Interviewer: The target is a thioredoxin domain-containing protein from Gammaproteobacteria: MRKPNAPMNSKVKPLNPAITDSTNLKRLFALILMTLMSSVAGCGEPPVAFVHTANVRQIIDNEKWIVINYWALWCAPCRTEIPELNELAAEHGDRLVVYGVNFDQPGPDKMAAAVEQMGIAFPVFQNDPYRMLGYEQPQVLPTTIVMAPGNGVHKVLIGPQTVESLLDEIQEK

The starting minibinder is: DNYERREKMKKKYAKQYLEMKEKGLDNEEELEKFAEYIKKNSFFLIYQSIDEFKESMDILAKLL

Folding the sequences together gives this model.
């Protein structure tokens, strides 16, 4: 297969494999790369952080309250409460941290897609941290675990939560 | 962890739900009976309305 010795035309322009100048090939690669990056750059929200269970000791050492929300893609009441949890995380990050756990424990690609589809804007665990954090694994959805700073004391909240109901569990009173 | 048991229960109830839909038995009265049946068998969902239950079952059935 002969590469151009006398490049008169680029086959890229007319969609023919062209006898082309070698500099035009570099520009073609740059254009293809720019096009691919434009398609990827269309995502509006930053990626959600995924937390491994190996990081759980950093969470326990945090002097903040820890809110762990269990959810699944099929859980309609979870969808209803997630905006409240997003607001809680955004407005009260000085004293609490919100984490998500997918009840169905999907693989990484399905997890990322489910997080985006649910509109979750807080970090999620890759694997269920219940054993490392010392609470009983939730068996119903939605369930929210509220952990006090540094001492392993927790509460289990069954059913959908709001900013108000969660702040009531954080020791503000 | 109870992952295998939960997967079996989800598949069972999704199949039963789809059979109800195929028979045209997915009206509010029949959905409330089905939701009560599932609740007695420790199904994995706490919902605030029958519409939320139906939405959850519709999504679950699509995933399985």
């Amino acid at each position: 297969m002969r590469k151009p010795n006398a490049p008169m035309n680029s086959k890229v322009k007319p969609l023919n494999p062209a006898i082309t100048d070698s500099t035009n090939l570099k520009r073609l690669f740059a254009l293809i790369l720019m096009t691919l990056m434009s398609s990827v750059a269309g995502c509006g929200e930053p990626p959600v952080a995924f937390v491994h269970t190996a990081n759980v000791r950093q969470i326990i050492d945090n002097e903040k309250w820890i809110v762990i929300n269990y959810w699944a893609l099929w859980c309609a009441p979870c969808r209803t409460e997630i905006p409240e949890l997003n607001e809680l995380a955004a407005e009260h990050g000085d004293r609490l941290v919100v984490y998500g756990v997918n009840f169905d424990q999907p693989g990484p690609d399905k997890m990322a897609a489910a997080v985006e589809q649910m509109g979750i804007a807080f970090p999620v665990f890759q694997n269920d941290p219940y054993r490392m954090l010392g609470y009983e694994q939730p068996q119903v959805l939605p369930t929210t675990i509220v952990m006090a700073p540094g001492n392993g004391v927790h509460k289990v909240l069954i059913g959908p939560q709001t900013v108000e109901s969660l702040l009531d569990e954080i020791q503000e009173k | 962890d109870n992952y295998e048991r939960r997967e079996k229960m989800k598949k069972k109830y999704a199949k039963q739900y789809l059979e109800m839909k195929e028979k045209g038995l997915d009206n509010e009265e029949e959905l409330e009976k089905f939701a009560e049946y599932i609740k007695k068998n420790s199904f994995f969902l706490i919902y605030q309305s029958i519409d939320e239950f139906k939405e959850s079952m519709d999504i679950l059935a699509k995933l399985l």

Designer: Every structure and binding effect here is computed, not measured.

Interviewer: What does Leu63Asn do, in the binder's third helix?

Designer: It underperforms in silico. Leucine rests against the target's Leu73 and Trp74, whereas asparagine holds no lasting contact. That greasy patch probably prefers a nonpolar partner.

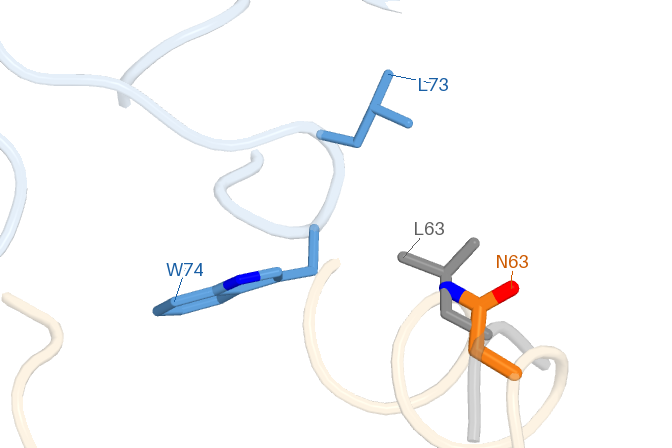
Leu63Asn near Leu73 and Trp74, with the old side chain gray, the new orange and target residues blue. Here and below, any dashes link polar atoms that lie close in one sampled model; the text counts only contacts that most of the models share.

Interviewer: What about Phe44Leu and Leu45Trp in the loop, with Glu55Lys in helix three?

Designer: Predicted affinity is lower. Position 44 loses its backbone hydrogen bond to the target's Leu141, tryptophan trades the target's Cys75 for Leu141, and lysine only grazes its Ala76. No single edit can be blamed.

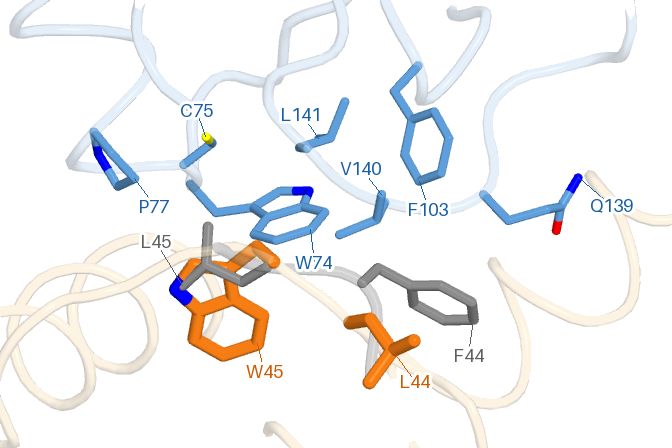
Leu45Trp and Phe44Leu near target Trp74, Cys75, Pro77 and Leu141.

Interviewer: And Ile46Arg, in the same loop?

Designer: Predicted affinity is about unchanged, so the start remains the working design. Arginine keeps the backbone bond to the target's Leu141 and contact with Ile158. Isoleucine's packing against target Val140 and Gly159 seems dispensable.

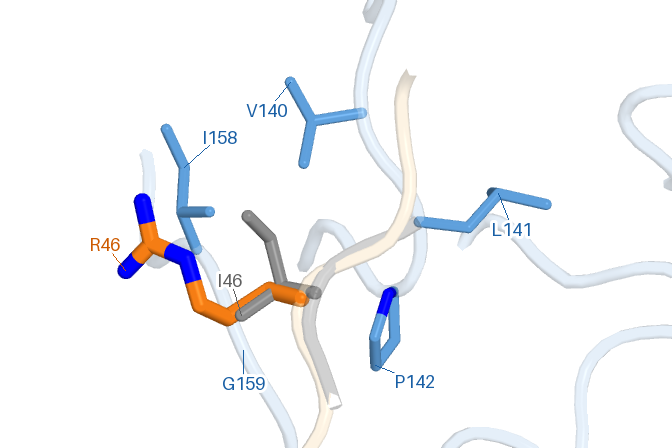
Ile46Arg near target Val140, Leu141, Ile158 and Gly159.

Interviewer: Ser56Glu, Leu60Met and Leu63Met together, along helix three?

Designer: This mutant is a far poorer predicted binder, with no reliable placement on the target. All three original residues touch the target's Trp74, and the small serine hydrogen-bonds to the backbone of Trp74 and Ala76. Glutamate may not fit there.

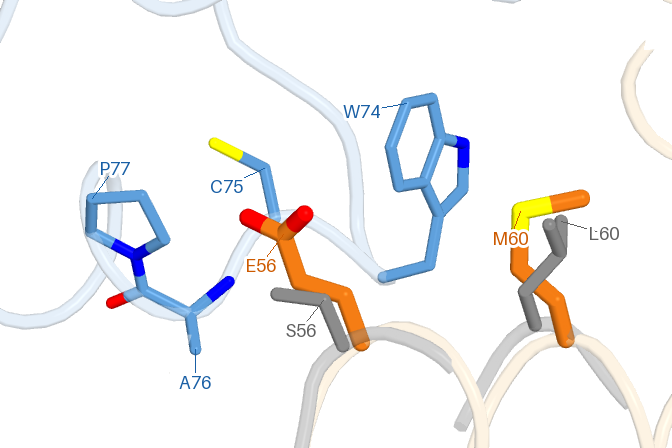
Ser56Glu and Leu60Met, laid onto the earlier pose, near target Trp74 and Ala76.

Interviewer: How does Leu60Lys fare alone?

Designer: It underperforms heavily in silico, and the complex is uncertain. Leu60 lies against the target's Trp74, where a charged side chain is probably a costly substitute for close nonpolar packing.

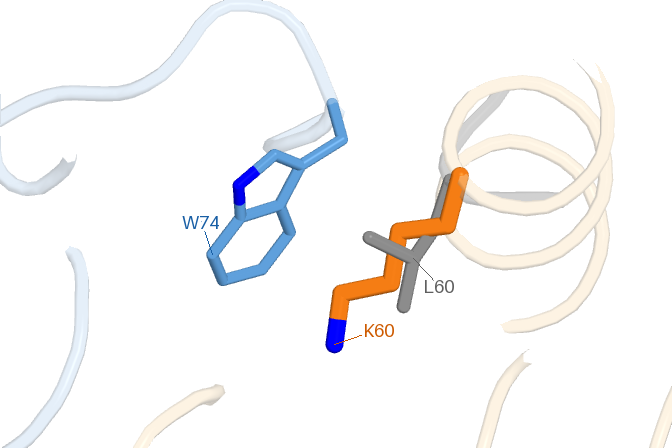
Leu60Lys beside target Trp74.

Interviewer: What happens with Ile46Ala?

Designer: It outperforms the start in silico and becomes the working design. Alanine gives up isoleucine's packing but keeps the backbone bond to target Leu141. Nearby, the binder's Phe44 gains a backbone bond to target Gln139, and Phe43 reaches target Phe103. Perhaps the loop settles better.

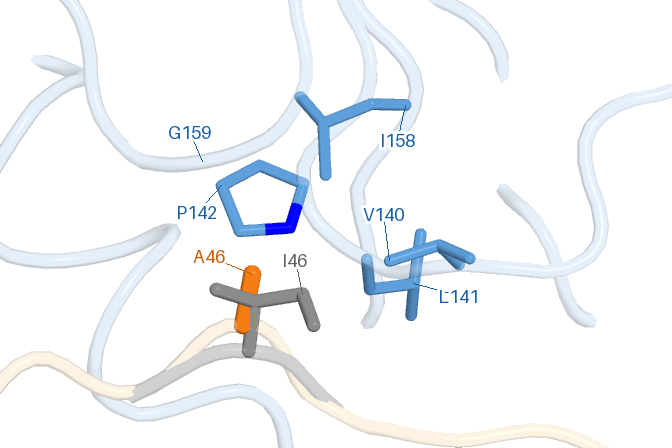
Ile46Ala near target Val140, Leu141 and Ile158.

Interviewer: Then Glu7Arg in helix one, Ala46Pro, and Ile59Met in helix three?

Designer: Predicted affinity is much lower. Proline has no backbone NH to donate, and the loop's bonds to the target's Leu141 and Gln139 vanish. That makes it the likeliest cause, though arginine also finds no partner. Methionine still touches target Trp74.

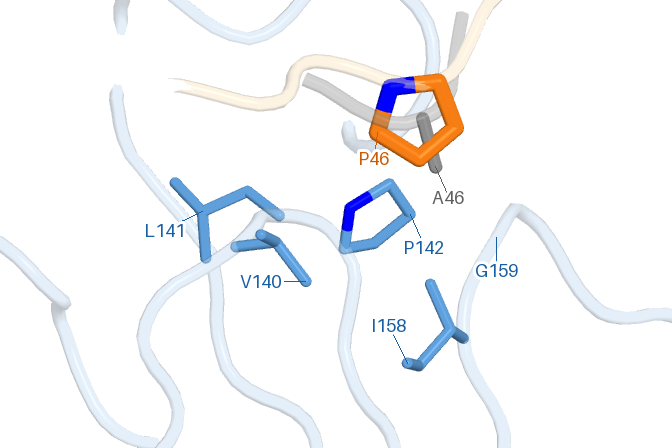
Ala46Pro near target Val140 and Leu141.

Interviewer: Leu45Phe with Leu60Ser?

Designer: The pair is a much poorer predicted binder, without a trustworthy pose. Both leucines cover the target's Trp74, and Leu45 also meets Cys75, Pro77 and Leu141. Serine may be too small and polar, or phenylalanine too bulky.

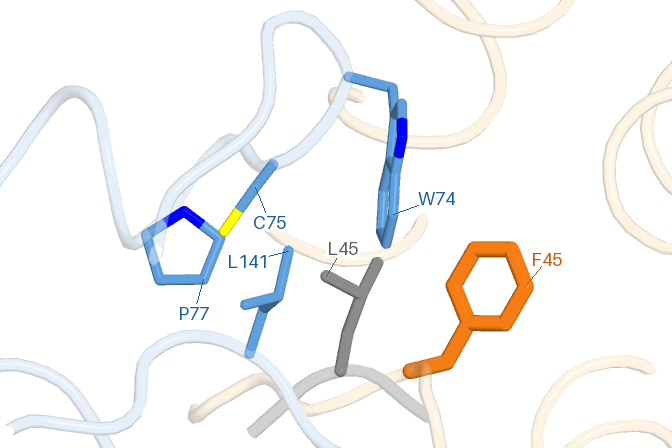
Leu45Phe near target Trp74, Cys75, Pro77 and Leu141.

Interviewer: How about Glu7Gln with Phe44Pro?

Designer: Predicted affinity is higher, and both edits join the working design. Glutamine removes a negative charge near the target's Asp104. Proline gives up target Gln139 and Val140 but nestles against Trp74 and Phe103, retaining the Leu141 backbone bond. Charge relief, ring packing or both could help.

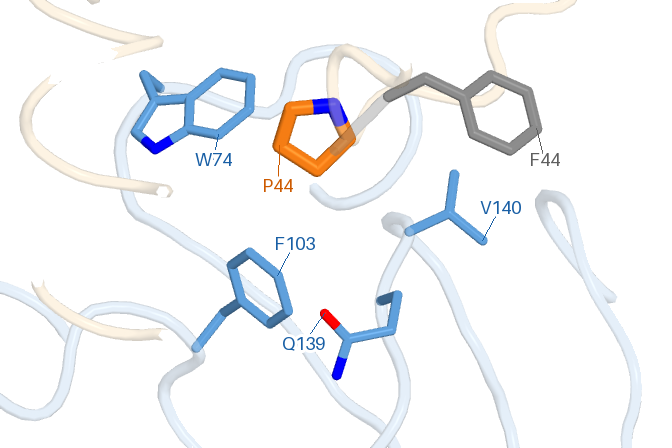
Phe44Pro near target Trp74, Phe103, Gln139 and Val140.

Interviewer: Leu45Phe with its loop neighbor Tyr47His?

Designer: They underperform by a wide margin in silico. Histidine reaches the target's Ile158, but phenylalanine keeps only Trp74, losing Cys75 and Pro77. The binder's Lys10 and Ser56 also stop packing against Trp74, suggesting a disturbed fit.

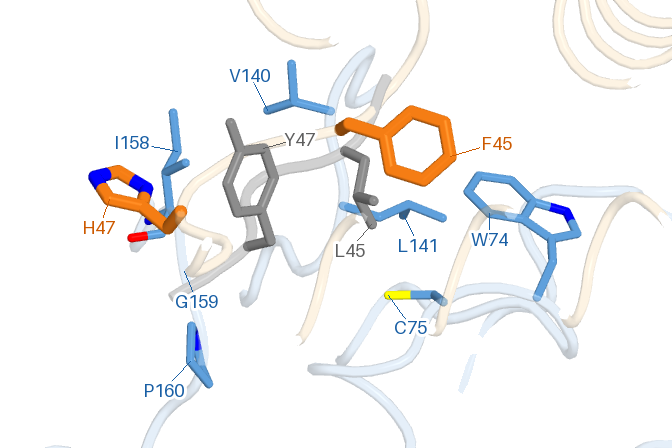
Leu45Phe and Tyr47His near target Trp74, Cys75 and Ile158.

Interviewer: Pro44Glu and Gln48Asn in the loop, plus Leu63Arg?

Designer: Predicted affinity is far lower. Glutamate leaves the target's Trp74 and Phe103 for Val140, arginine loses Trp74, and the shorter asparagine hardly reaches Pro160. Weaker cover of the aromatic rings is a plausible cause.

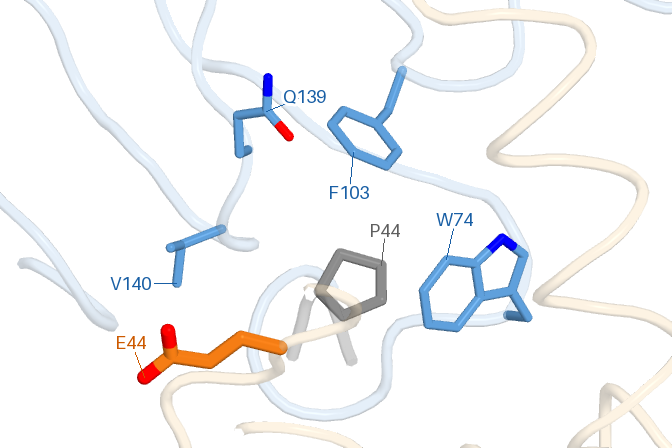
Pro44Glu near target Trp74, Phe103 and Val140.

Interviewer: Tyr3Phe in helix one, Phe43Gly in the loop, and Leu60Asn?

Designer: This is a far poorer predicted binder whose placement is doubtful. Tyr3 had touched the target's Gln105, while Phe43 and Leu60 flanked Trp74. Glycine and asparagine strip away nonpolar surface, though their shares cannot be separated.

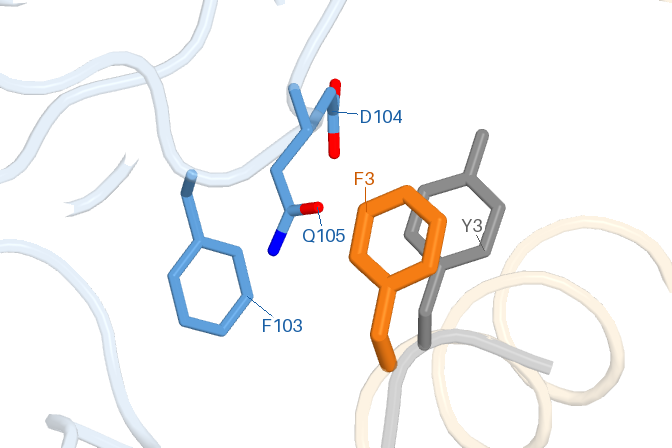
Tyr3Phe, laid onto the earlier pose, near target Asp104 and Gln105.

Interviewer: Arg6Lys in helix one, with Leu45Phe and Glu55Asp?

Designer: The mutant strongly underperforms in silico. Lysine bonds to the backbone of target Phe103, but aspartate scarcely reaches Ala76, and phenylalanine again loses Cys75 and Pro77. The binder's Pro44 also loses its Leu141 bond. An aromatic ring at 45 may displace the loop.

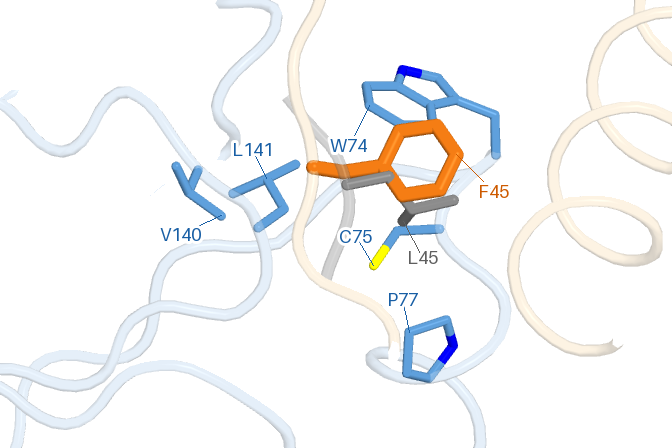
Leu45Phe near target Trp74, Cys75, Pro77 and Leu141.

Interviewer: What does Gln7Met do?

Designer: Predicted affinity stays level, and the edit is not kept. Glutamine only brushes the target's Asp104, and methionine makes no stable contact, so there seems little to lose.

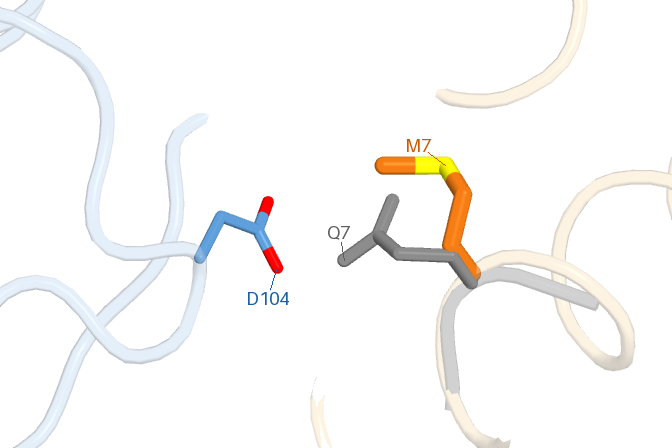
Gln7Met near target Asp104.

Interviewer: Tyr3Asn, Gln48Leu and Leu63Val?

Designer: Predicted affinity is considerably lower. Leucine maintains contact with the target's Pro160, but asparagine loses Gln105, and valine loses Trp74 and only skims Leu73. The shorter side chains probably fall short of their partners.

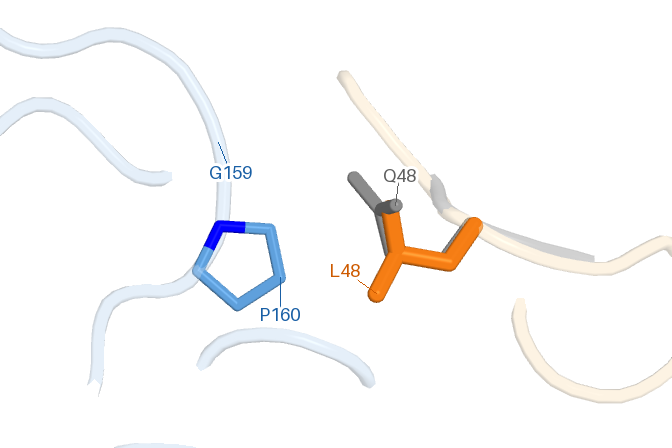
Gln48Leu near target Gly159 and Pro160.

Interviewer: Lys10Leu and Glu22Lys in helix one, with Ala46Tyr?

Designer: This is a better predicted binder and becomes the working design. Tyrosine keeps the backbone bond to target Leu141 and spreads over Ile158, Gly159 and Pro160, the last of which the binder's Gln48 releases. Leucine retains target Trp74 but forfeits the salt bridge to Asp104, which the binder's Gln7 now hydrogen-bonds. Lys22 makes no lasting target contact. The added packing may help, but no edit is isolated.

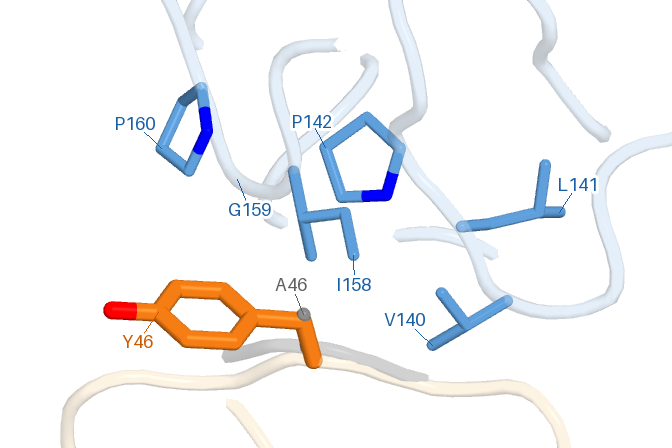
Ala46Tyr near target Leu141, Ile158, Gly159 and Pro160.

Interviewer: Tyr46Phe, with Glu52Phe in helix three?

Designer: Together they underperform sharply in silico. Phe46 loses tyrosine's packing and its backbone bond to target Leu141. Phe52 keeps target Pro77 and reaches Pro160, where tyrosine lay, so it may crowd the loop out. The missing hydroxyl could also matter.

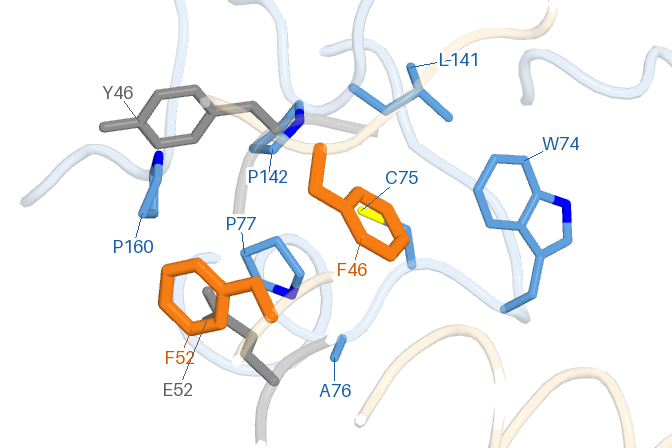
Tyr46Phe and Glu52Phe near target Pro77, Leu141 and Pro160.

Interviewer: And Gln16Met, in helix one?

Designer: It is an equivalent predicted binder, so the working design stands. Neither side chain engages the target, which likely explains the indifference.

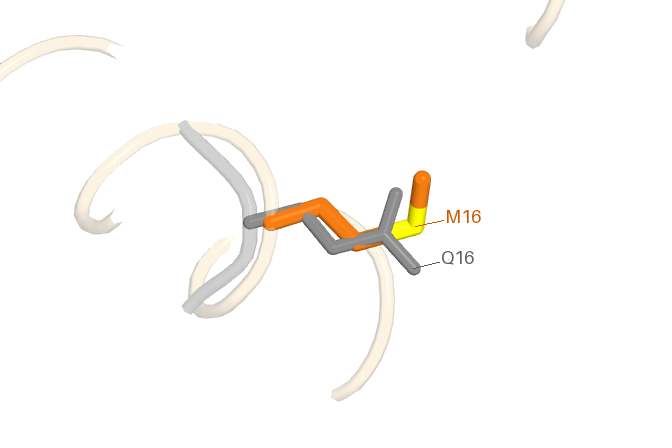
Gln16Met, with no target residue close enough to draw.

Interviewer: Pro44Phe, Glu52Asp and Ile59Met?

Designer: Predicted affinity is much lower. Phenylalanine regains the target's Gln139 and Val140 but abandons Trp74 and Phe103. Aspartate loses target Pro77, and methionine loses Arg79. The binder's Tyr3 and Gln7 also lose their bonds to Asp104, so the damage appears widespread.

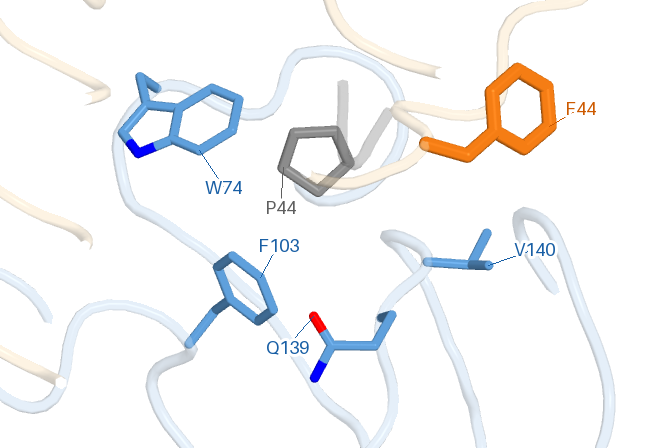
Pro44Phe near target Trp74, Phe103, Gln139 and Val140.

Interviewer: Which design comes out best?

Designer: The one carrying Glu7Gln, Lys10Leu, Glu22Lys, Phe44Pro and Ile46Tyr, a far better predicted binder than the start, with a confidently modelled interface: DNYERRQKMLKKYAKQYLEMKKKGLDNEEELEKFAEYIKKNSFPLYYQSIDEFKESMDILAKLL

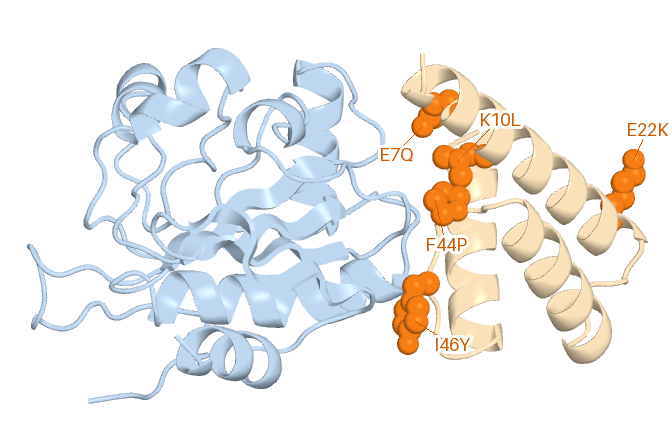
The final complex, with the target pale blue, the binder pale orange and side chains that differ from the start as orange spheres.

Interviewer: What does this target want from a binder?

Designer: The predictions favor a nonpolar cradle around the target's Trp74, formed by the binder's Leu10, Phe43, Pro44, Leu45, Ile59, Leu60 and Leu63, with small Ser56 bonding to the target backbone. They favor loop backbone bonds from positions 44 and 46 to target Leu141. Position 46 accepts varied side chains, and the best design has tyrosine there, covering target Ile158 through Pro160. At the edges, it uses Tyr3, Arg6 and a neutral Gln7 against target Phe103 through Gln105, and glutamates at 52 and 55 against Pro77 and Ala76.

The predictions disfavor lysine at 60 and asparagine at 63 most directly. From combined edits, they also caution against other replacements of those leucines, aromatic rings at 45, proline at 46, and negative charge beside the target's Asp104.